Student: Which surface does this nanobody cover on its target, a type II toxin-antitoxin system RelE/ParE family toxin from a Planctomycetota bacterium?

The target is: MYKVGVAQQAEKFIRKQDKRVQRQIINKIRGLSENPRPQVCKKLQGYKELYRIPSGNYRIVYTIAEKKLLVFVVRTAHRKDIYKRLDR

The starting binder is: QVQLVETGGGLVQAGGSLRLSCVASGGTGSIIDTGWFRQAPGKERDFVAGITSFLGDTYYQDSVKGRFTISRDNAKNTVYLQMNSLKPEDTAVYYCKAEVFDLGRRPRVYDVWGRGTLVTVSS

Predicted complex (target, then binder):
């Protein structure tokens, strides 16, 4: 199983959502510990090892540190906002 | 680089309590886990307690279960170790350790240690 970490900004975003959305997103993130590359994931092109999974109208962007068995969620946002500043 | 500073150590009589604080600051990385370790004179550094950043799962060395409690305040970037029912064998320098993730061209994970805070438990 993979350890899961979540960036503070992503965690803060999740806490702002209503409880149903919070549970939905948290359950998706938990699932990454058992399978860091679910069938619905997409690898984001670029100079970073980033993946994305959906959670309703939200998106969860994460990376995988394979040698450390770590999944790290770098961003959670509404699908319209998810790509802001990812290239930095 | 992320920096850690421990506070709260001191001298206390057996049966007493202390609360240690580990404040994280600086750097571009994100903390994944934070833990407390301790080193008694002439001994190796031993794990005491840890807490994950996401769900706040906690884990403890058997010798401190029920006496010590690790907790976290994300708003203050601080992890606490509440130490109750202290025994002379708890005497040690207590160190905070964080496992830190830094996103770059490739993901990188590294450890950072605080300077330590001395806890002395007199009989």

Tutor: It covers hydrophobic strand residues and neighboring helices, bordered by charged side chains. Numbering is sequential along each chain, not by an antibody scheme. All structures and binding effects here are computed, not measured.

Student: Is the binder's Arg105Ser variant going to bind worse?

Tutor: No, about equally, by prediction. Arg105, in CDR3, rests on target Tyr47. The serine design cannot be placed reliably, so contacts offer no explanation. The starting design remains the parent, our best so far.

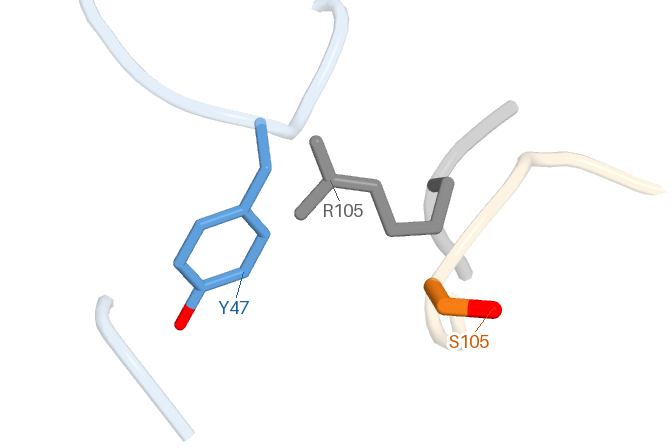
Arg105Ser overlaid on the parent's pose near target Tyr47, with the old side chain gray, the new orange and the target blue. Dashes in these pictures mark polar contacts in a single prediction; some don't hold up in repeat predictions, and the text doesn't count them.

Student: Claim: Phe54Gln with Leu55Tyr binds better than the parent. Agree or disagree?

Tutor: Disagree; it is predicted to bind worse. In CDR2, Phe54 lies against target Val4, Val6, Ile26 and Ile29, and Leu55 also meets Ile26. The new pose is uncertain, but more polar side chains plausibly suit this greasy patch poorly.

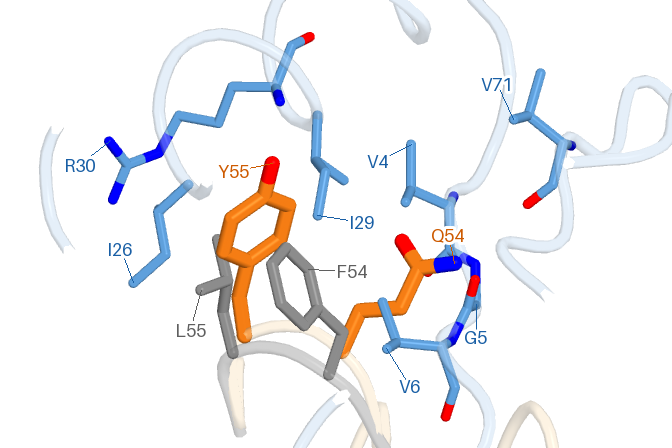
Phe54Gln and Leu55Tyr overlaid on the parent's pose near target Val4, Val6, Ile26 and Ile29.

Student: If built, would Asp33Glu beat the parent?

Tutor: Most likely, yes, so it becomes the parent. This CDR1 residue keeps its salt bridge to target Lys3 but stops packing against it. Binder Asp57 gains a salt bridge to target Arg30, so the longer side chain may help indirectly.

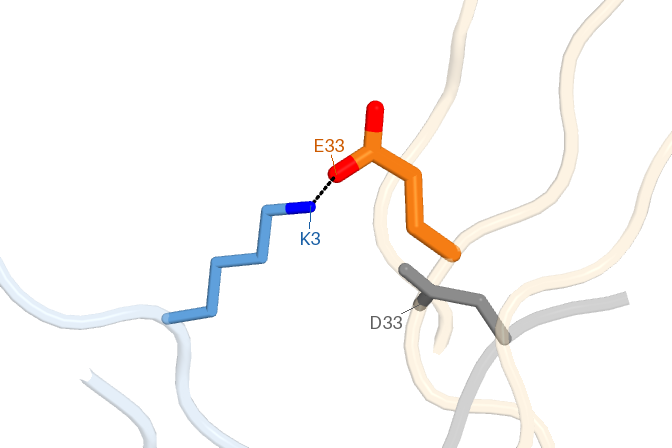
Asp33Glu beside target Lys3.

Student: With Arg105Gly and Arg106Asp, would binding suffer?

Tutor: No, it is expected to hold steady. Arg105 only grazes target Tyr47, and Arg106 has no stable partner. Gly105 adds a backbone hydrogen bond and Asp106 a salt bridge, both to target Lys48, perhaps merely replacing interactions with water. The parent stays.

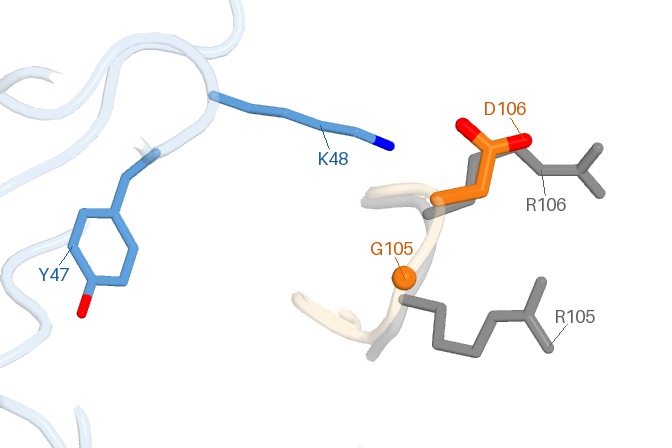
Arg105Gly and Arg106Asp beside target Tyr47 and Lys48.

Student: Is Asp57Pro with Val109Leu enhancing, neutral or detrimental?

Tutor: Detrimental to predicted affinity. Proline gives up the salt bridge to target Arg30, while Leu109 leans on target Lys68 as valine does. The lost bridge is a likely cause, though the swaps are not separated.

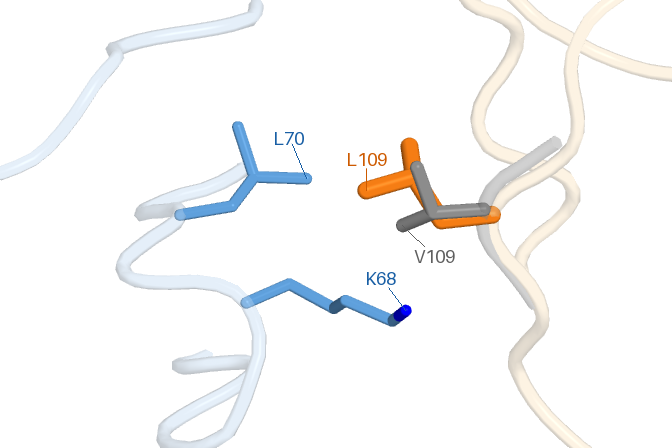
Val109Leu beside target Lys68 and Leu70.

Student: What's the binding outcome of Glu33Val with Arg105Pro?

Tutor: A predicted improvement, and both carry forward. Val33 trades the salt bridge with target Lys3 for packing, which lysine's hydrocarbon stem allows, and Pro105 loses a faint touch on target Tyr47. The binder shifts: Thr52 meets target Val4, Ser53 hydrogen-bonds to target Val6's backbone, and Phe54 reaches target Arg15, while Glu99 loses its bridge to target Lys3. Neither swap earns sole credit.

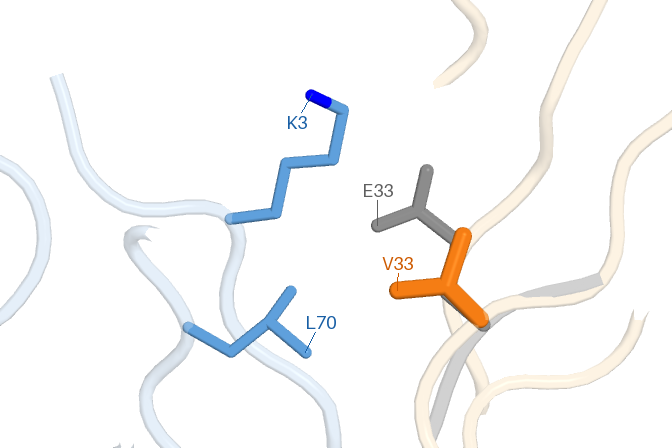
Glu33Val near target Lys3 and Leu70, with the old binder overlaid on the new pose.

Student: Is Leu55Trp going to bind worse?

Tutor: Yes, worse, as modelled. Leucine contacts target Val4 and Arg30, and tryptophan adds Ile26 and Ile29. However, the binder moves, losing its Thr52 contact and Ser53 hydrogen bond. The bulky ring seems to gain packing at its neighbors' expense.

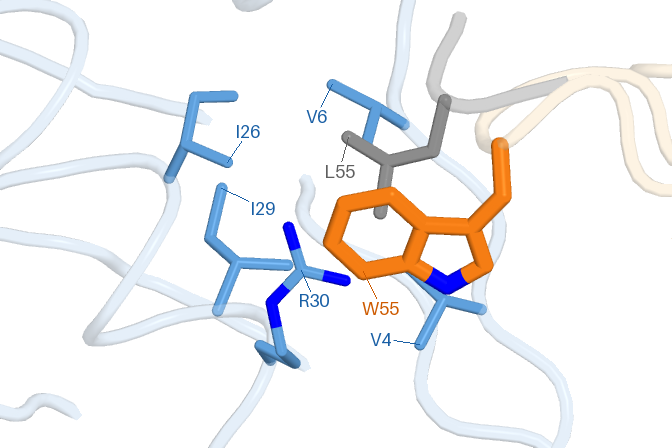
Leu55Trp among target Val4, Ile26, Ile29 and Arg30.

Student: Claim: Asp57Ala is a better binder than the parent. Agree?

Tutor: Disagree; its predicted binding is far worse. Alanine cannot form aspartate's salt bridge with target Arg30, and no dependable pose emerges. Together with the proline design, this suggests the charge pair matters.

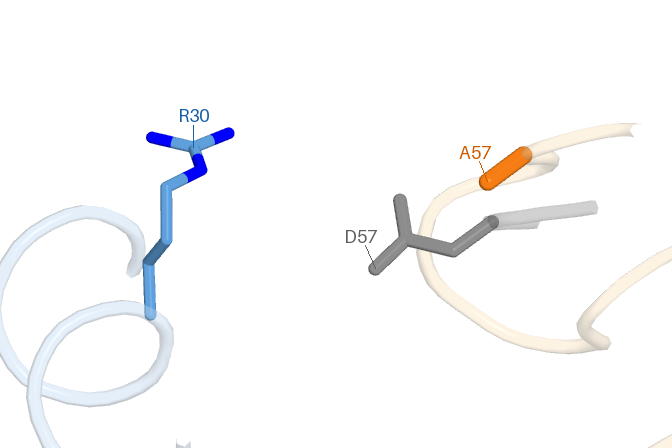
Asp57Ala beside target Arg30.

Student: Would a Ser53Asp design beat the parent?

Tutor: Probably not; it would fall short. Serine's hydroxyl can donate a hydrogen bond to the backbone of target Val6. Aspartate cannot, and it brings negative charge near target Glu11. Repulsion may explain why the pose shifts.

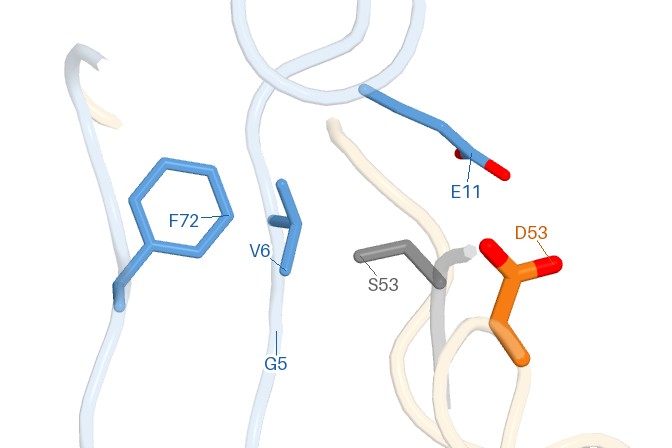
Ser53Asp near target Val6 and Glu11.

Student: If Ile32Val and Glu99Leu were made, would binding suffer?

Tutor: Yes, severely, by prediction. Val32 keeps isoleucine's contacts with target Leu70 and Phe72 and adds Gly5, but Leu99 loses glutamate's contact with Leu70. Binder Thr52, Ser53 and Phe54 also lose contacts. Either swap could be responsible.

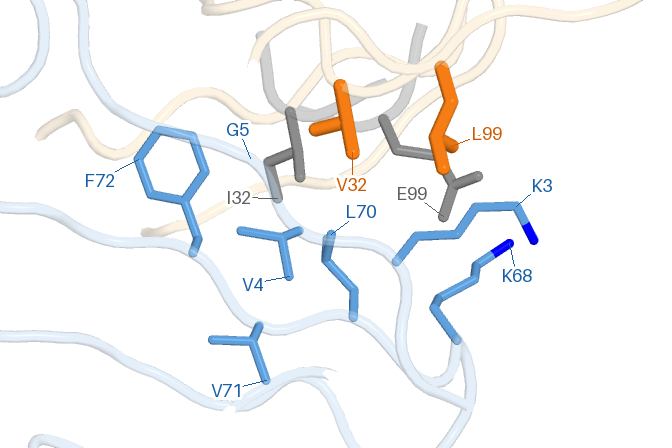
Ile32Val and Glu99Leu near target Gly5, Leu70 and Phe72.

Student: How would you classify Ile32Val with Val33Asp: enhancing, neutral or detrimental?

Tutor: Strongly detrimental, as computed. Val32 still meets target Leu70 and Phe72, and Asp33 replaces packing on target Lys3 with a salt bridge. Binder Glu99 bridges to that lysine too, yet the pose shifts and Ser53's hydrogen bond goes. Extra charge pairs apparently fail to compensate.

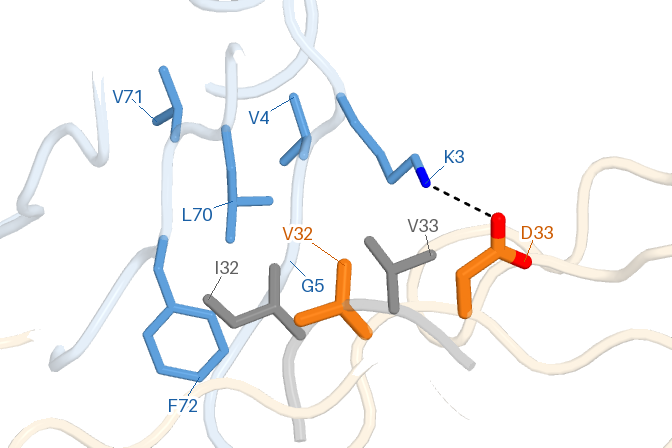
Ile32Val and Val33Asp near target Lys3, Leu70 and Phe72.

Student: What does Leu103Tyr do to binding?

Tutor: A reduction is predicted. Leucine nestles against target Leu86, whereas tyrosine only brushes target Ala7 and Phe72. The larger, more polar ring seems to forfeit a hydrophobic contact for little return.

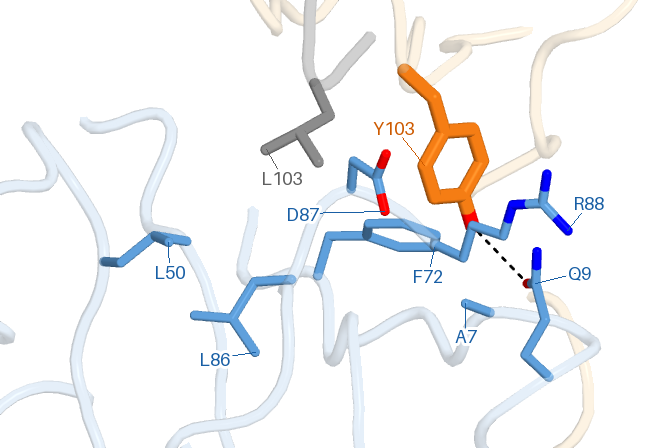
Leu103Tyr near target Ala7, Phe72 and Leu86.

Student: Is Glu99Ala with Pro105Arg going to bind worse?

Tutor: No, better, by prediction, making it the parent. Ala99 has less contact with target Leu70 than glutamate does, and binder Val33 now packs there. Neither residue at 105 holds the target steadily. Removing a charge beside leucine may help, but that swap is not isolated.

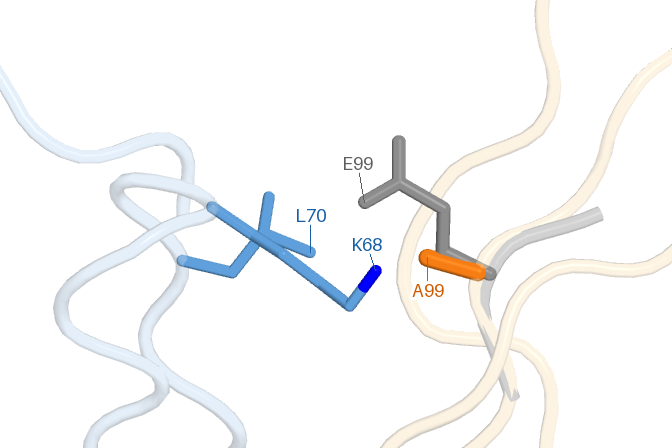
Glu99Ala beside target Lys68 and Leu70.

Student: Claim: Ala99Met with Val109Asp improves on the parent. Agree or disagree?

Tutor: Disagree; modelled binding is far worse. Methionine presses on target Lys68 and Leu70, where alanine just skims Leu70. Asp109 gains a salt bridge to target Lys68 but loses valine's contact with target Ala65. Binder Thr52 and Ser53 lose their contacts, which may outweigh the gains.

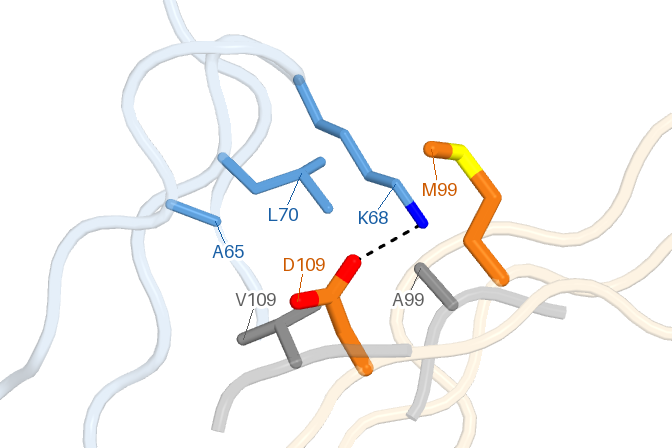
Ala99Met and Val109Asp near target Ala65, Lys68 and Leu70.

Student: Assuming Ser53Met with Leu55Ile were built, would it beat the parent?

Tutor: Probably not; it would fall far short. Ser53 bonds to target Val6's backbone, and Leu55 touches target Val6, Ile26 and Arg30. The new design has no trustworthy pose, so blaming the missing hydroxyl or altered branching is conjecture.

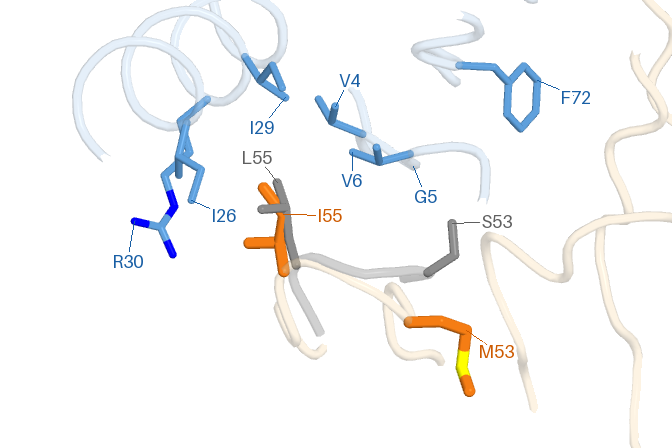
Ser53Met and Leu55Ile near target Val6, Ile26 and Arg30.

Student: Would binding suffer with Asp102Arg?

Tutor: No, it is predicted to improve, and this becomes the parent. Neither side chain contacts the target steadily. Elsewhere, binder Gly29 gains a backbone-to-backbone hydrogen bond with target Gln8, while Ser30 leaves target Phe72. The contacts don't clearly explain the gain.

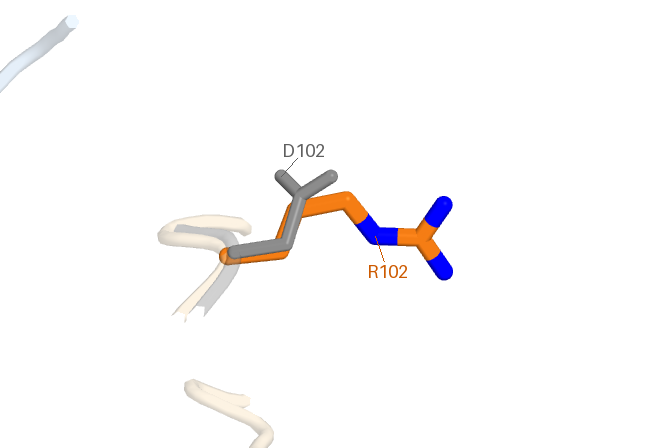
Asp102Arg, with no target residue close enough to draw.

Student: Is Phe101Leu enhancing, neutral or detrimental?

Tutor: Detrimental to computed affinity. Phenylalanine spans target Thr63, Phe72 and Val74, while leucine misses Val74. Despite new contacts elsewhere in CDR3, the broad ring seems to cover these strands better.

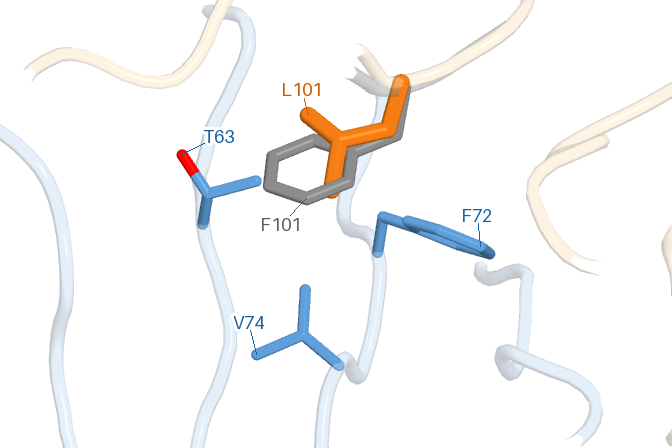
Phe101Leu against target Thr63, Phe72 and Val74.

Student: What's the outcome of Ile31Gln with Ile32Leu?

Tutor: A large predicted reduction in binding. Gln31 loses a light touch on target Phe72. Leu32 keeps Phe72 but exchanges target Leu70 for Gly5, and binder Val33 also leaves Leu70. Weaker coverage of that leucine may be the cost, though either swap could contribute.

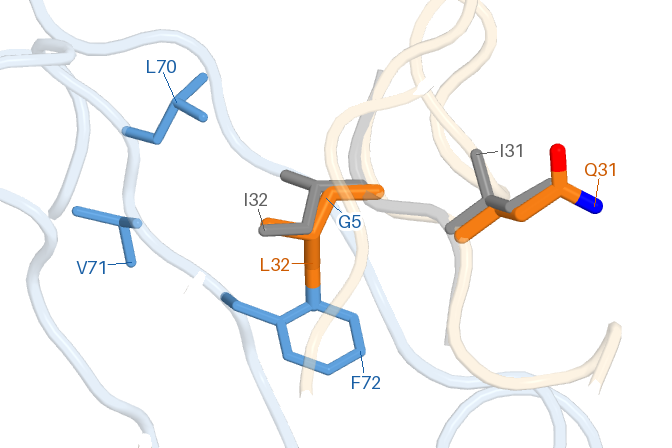
Ile31Gln and Ile32Leu near target Gly5, Leu70 and Phe72.

Student: Which design is best overall?

Tutor: The one carrying Asp33Val, Glu99Ala and Asp102Arg, with Arg105 restored. It is predicted to bind far better than the start, with a confidently modelled interface.

Its sequence is: QVQLVETGGGLVQAGGSLRLSCVASGGTGSIIVTGWFRQAPGKERDFVAGITSFLGDTYYQDSVKGRFTISRDNAKNTVYLQMNSLKPEDTAVYYCKAAVFRLGRRPRVYDVWGRGTLVTVSS

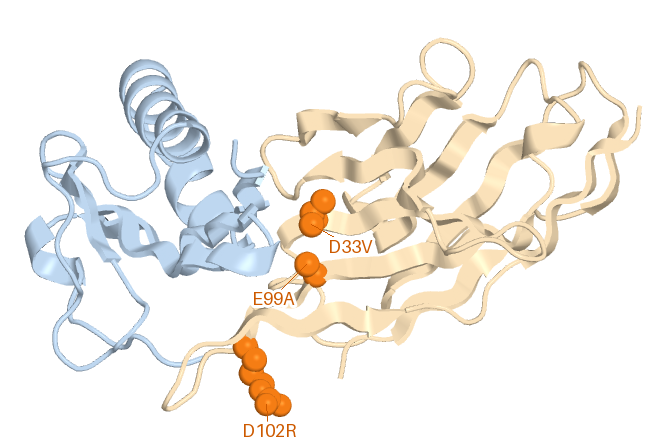
The whole final complex, target pale blue and binder pale orange, with side chains that differ from the start as orange spheres.

Student: So what does this target want from a binder?

Tutor: In CDR2, the predictions favor a small hydrogen-bond donor, Ser53, at target Val6's backbone, hydrophobic Phe54 between strand and helices with Leu55 alongside, and acidic Asp57 opposite target Arg30. In CDR1, they favor beta-branched Ile32 and Val33 over target Leu70. In CDR3, they favor aromatic Phe101 across target Thr63, Phe72 and Val74, leucine at 103, arginine at 102, a small residue at 99, and Val109 by target Ala65 and Lys68. The preferences at binder positions 32, 54, 99 and 109, and for Val33, rest on paired swaps, while position 105 appears tolerant.

The predictions disfavor an acid at binder position 53 near target Glu11, bulky rings at 55 or 103, removing Asp57, and gaining salt bridges or packing at the cost of CDR2's fit.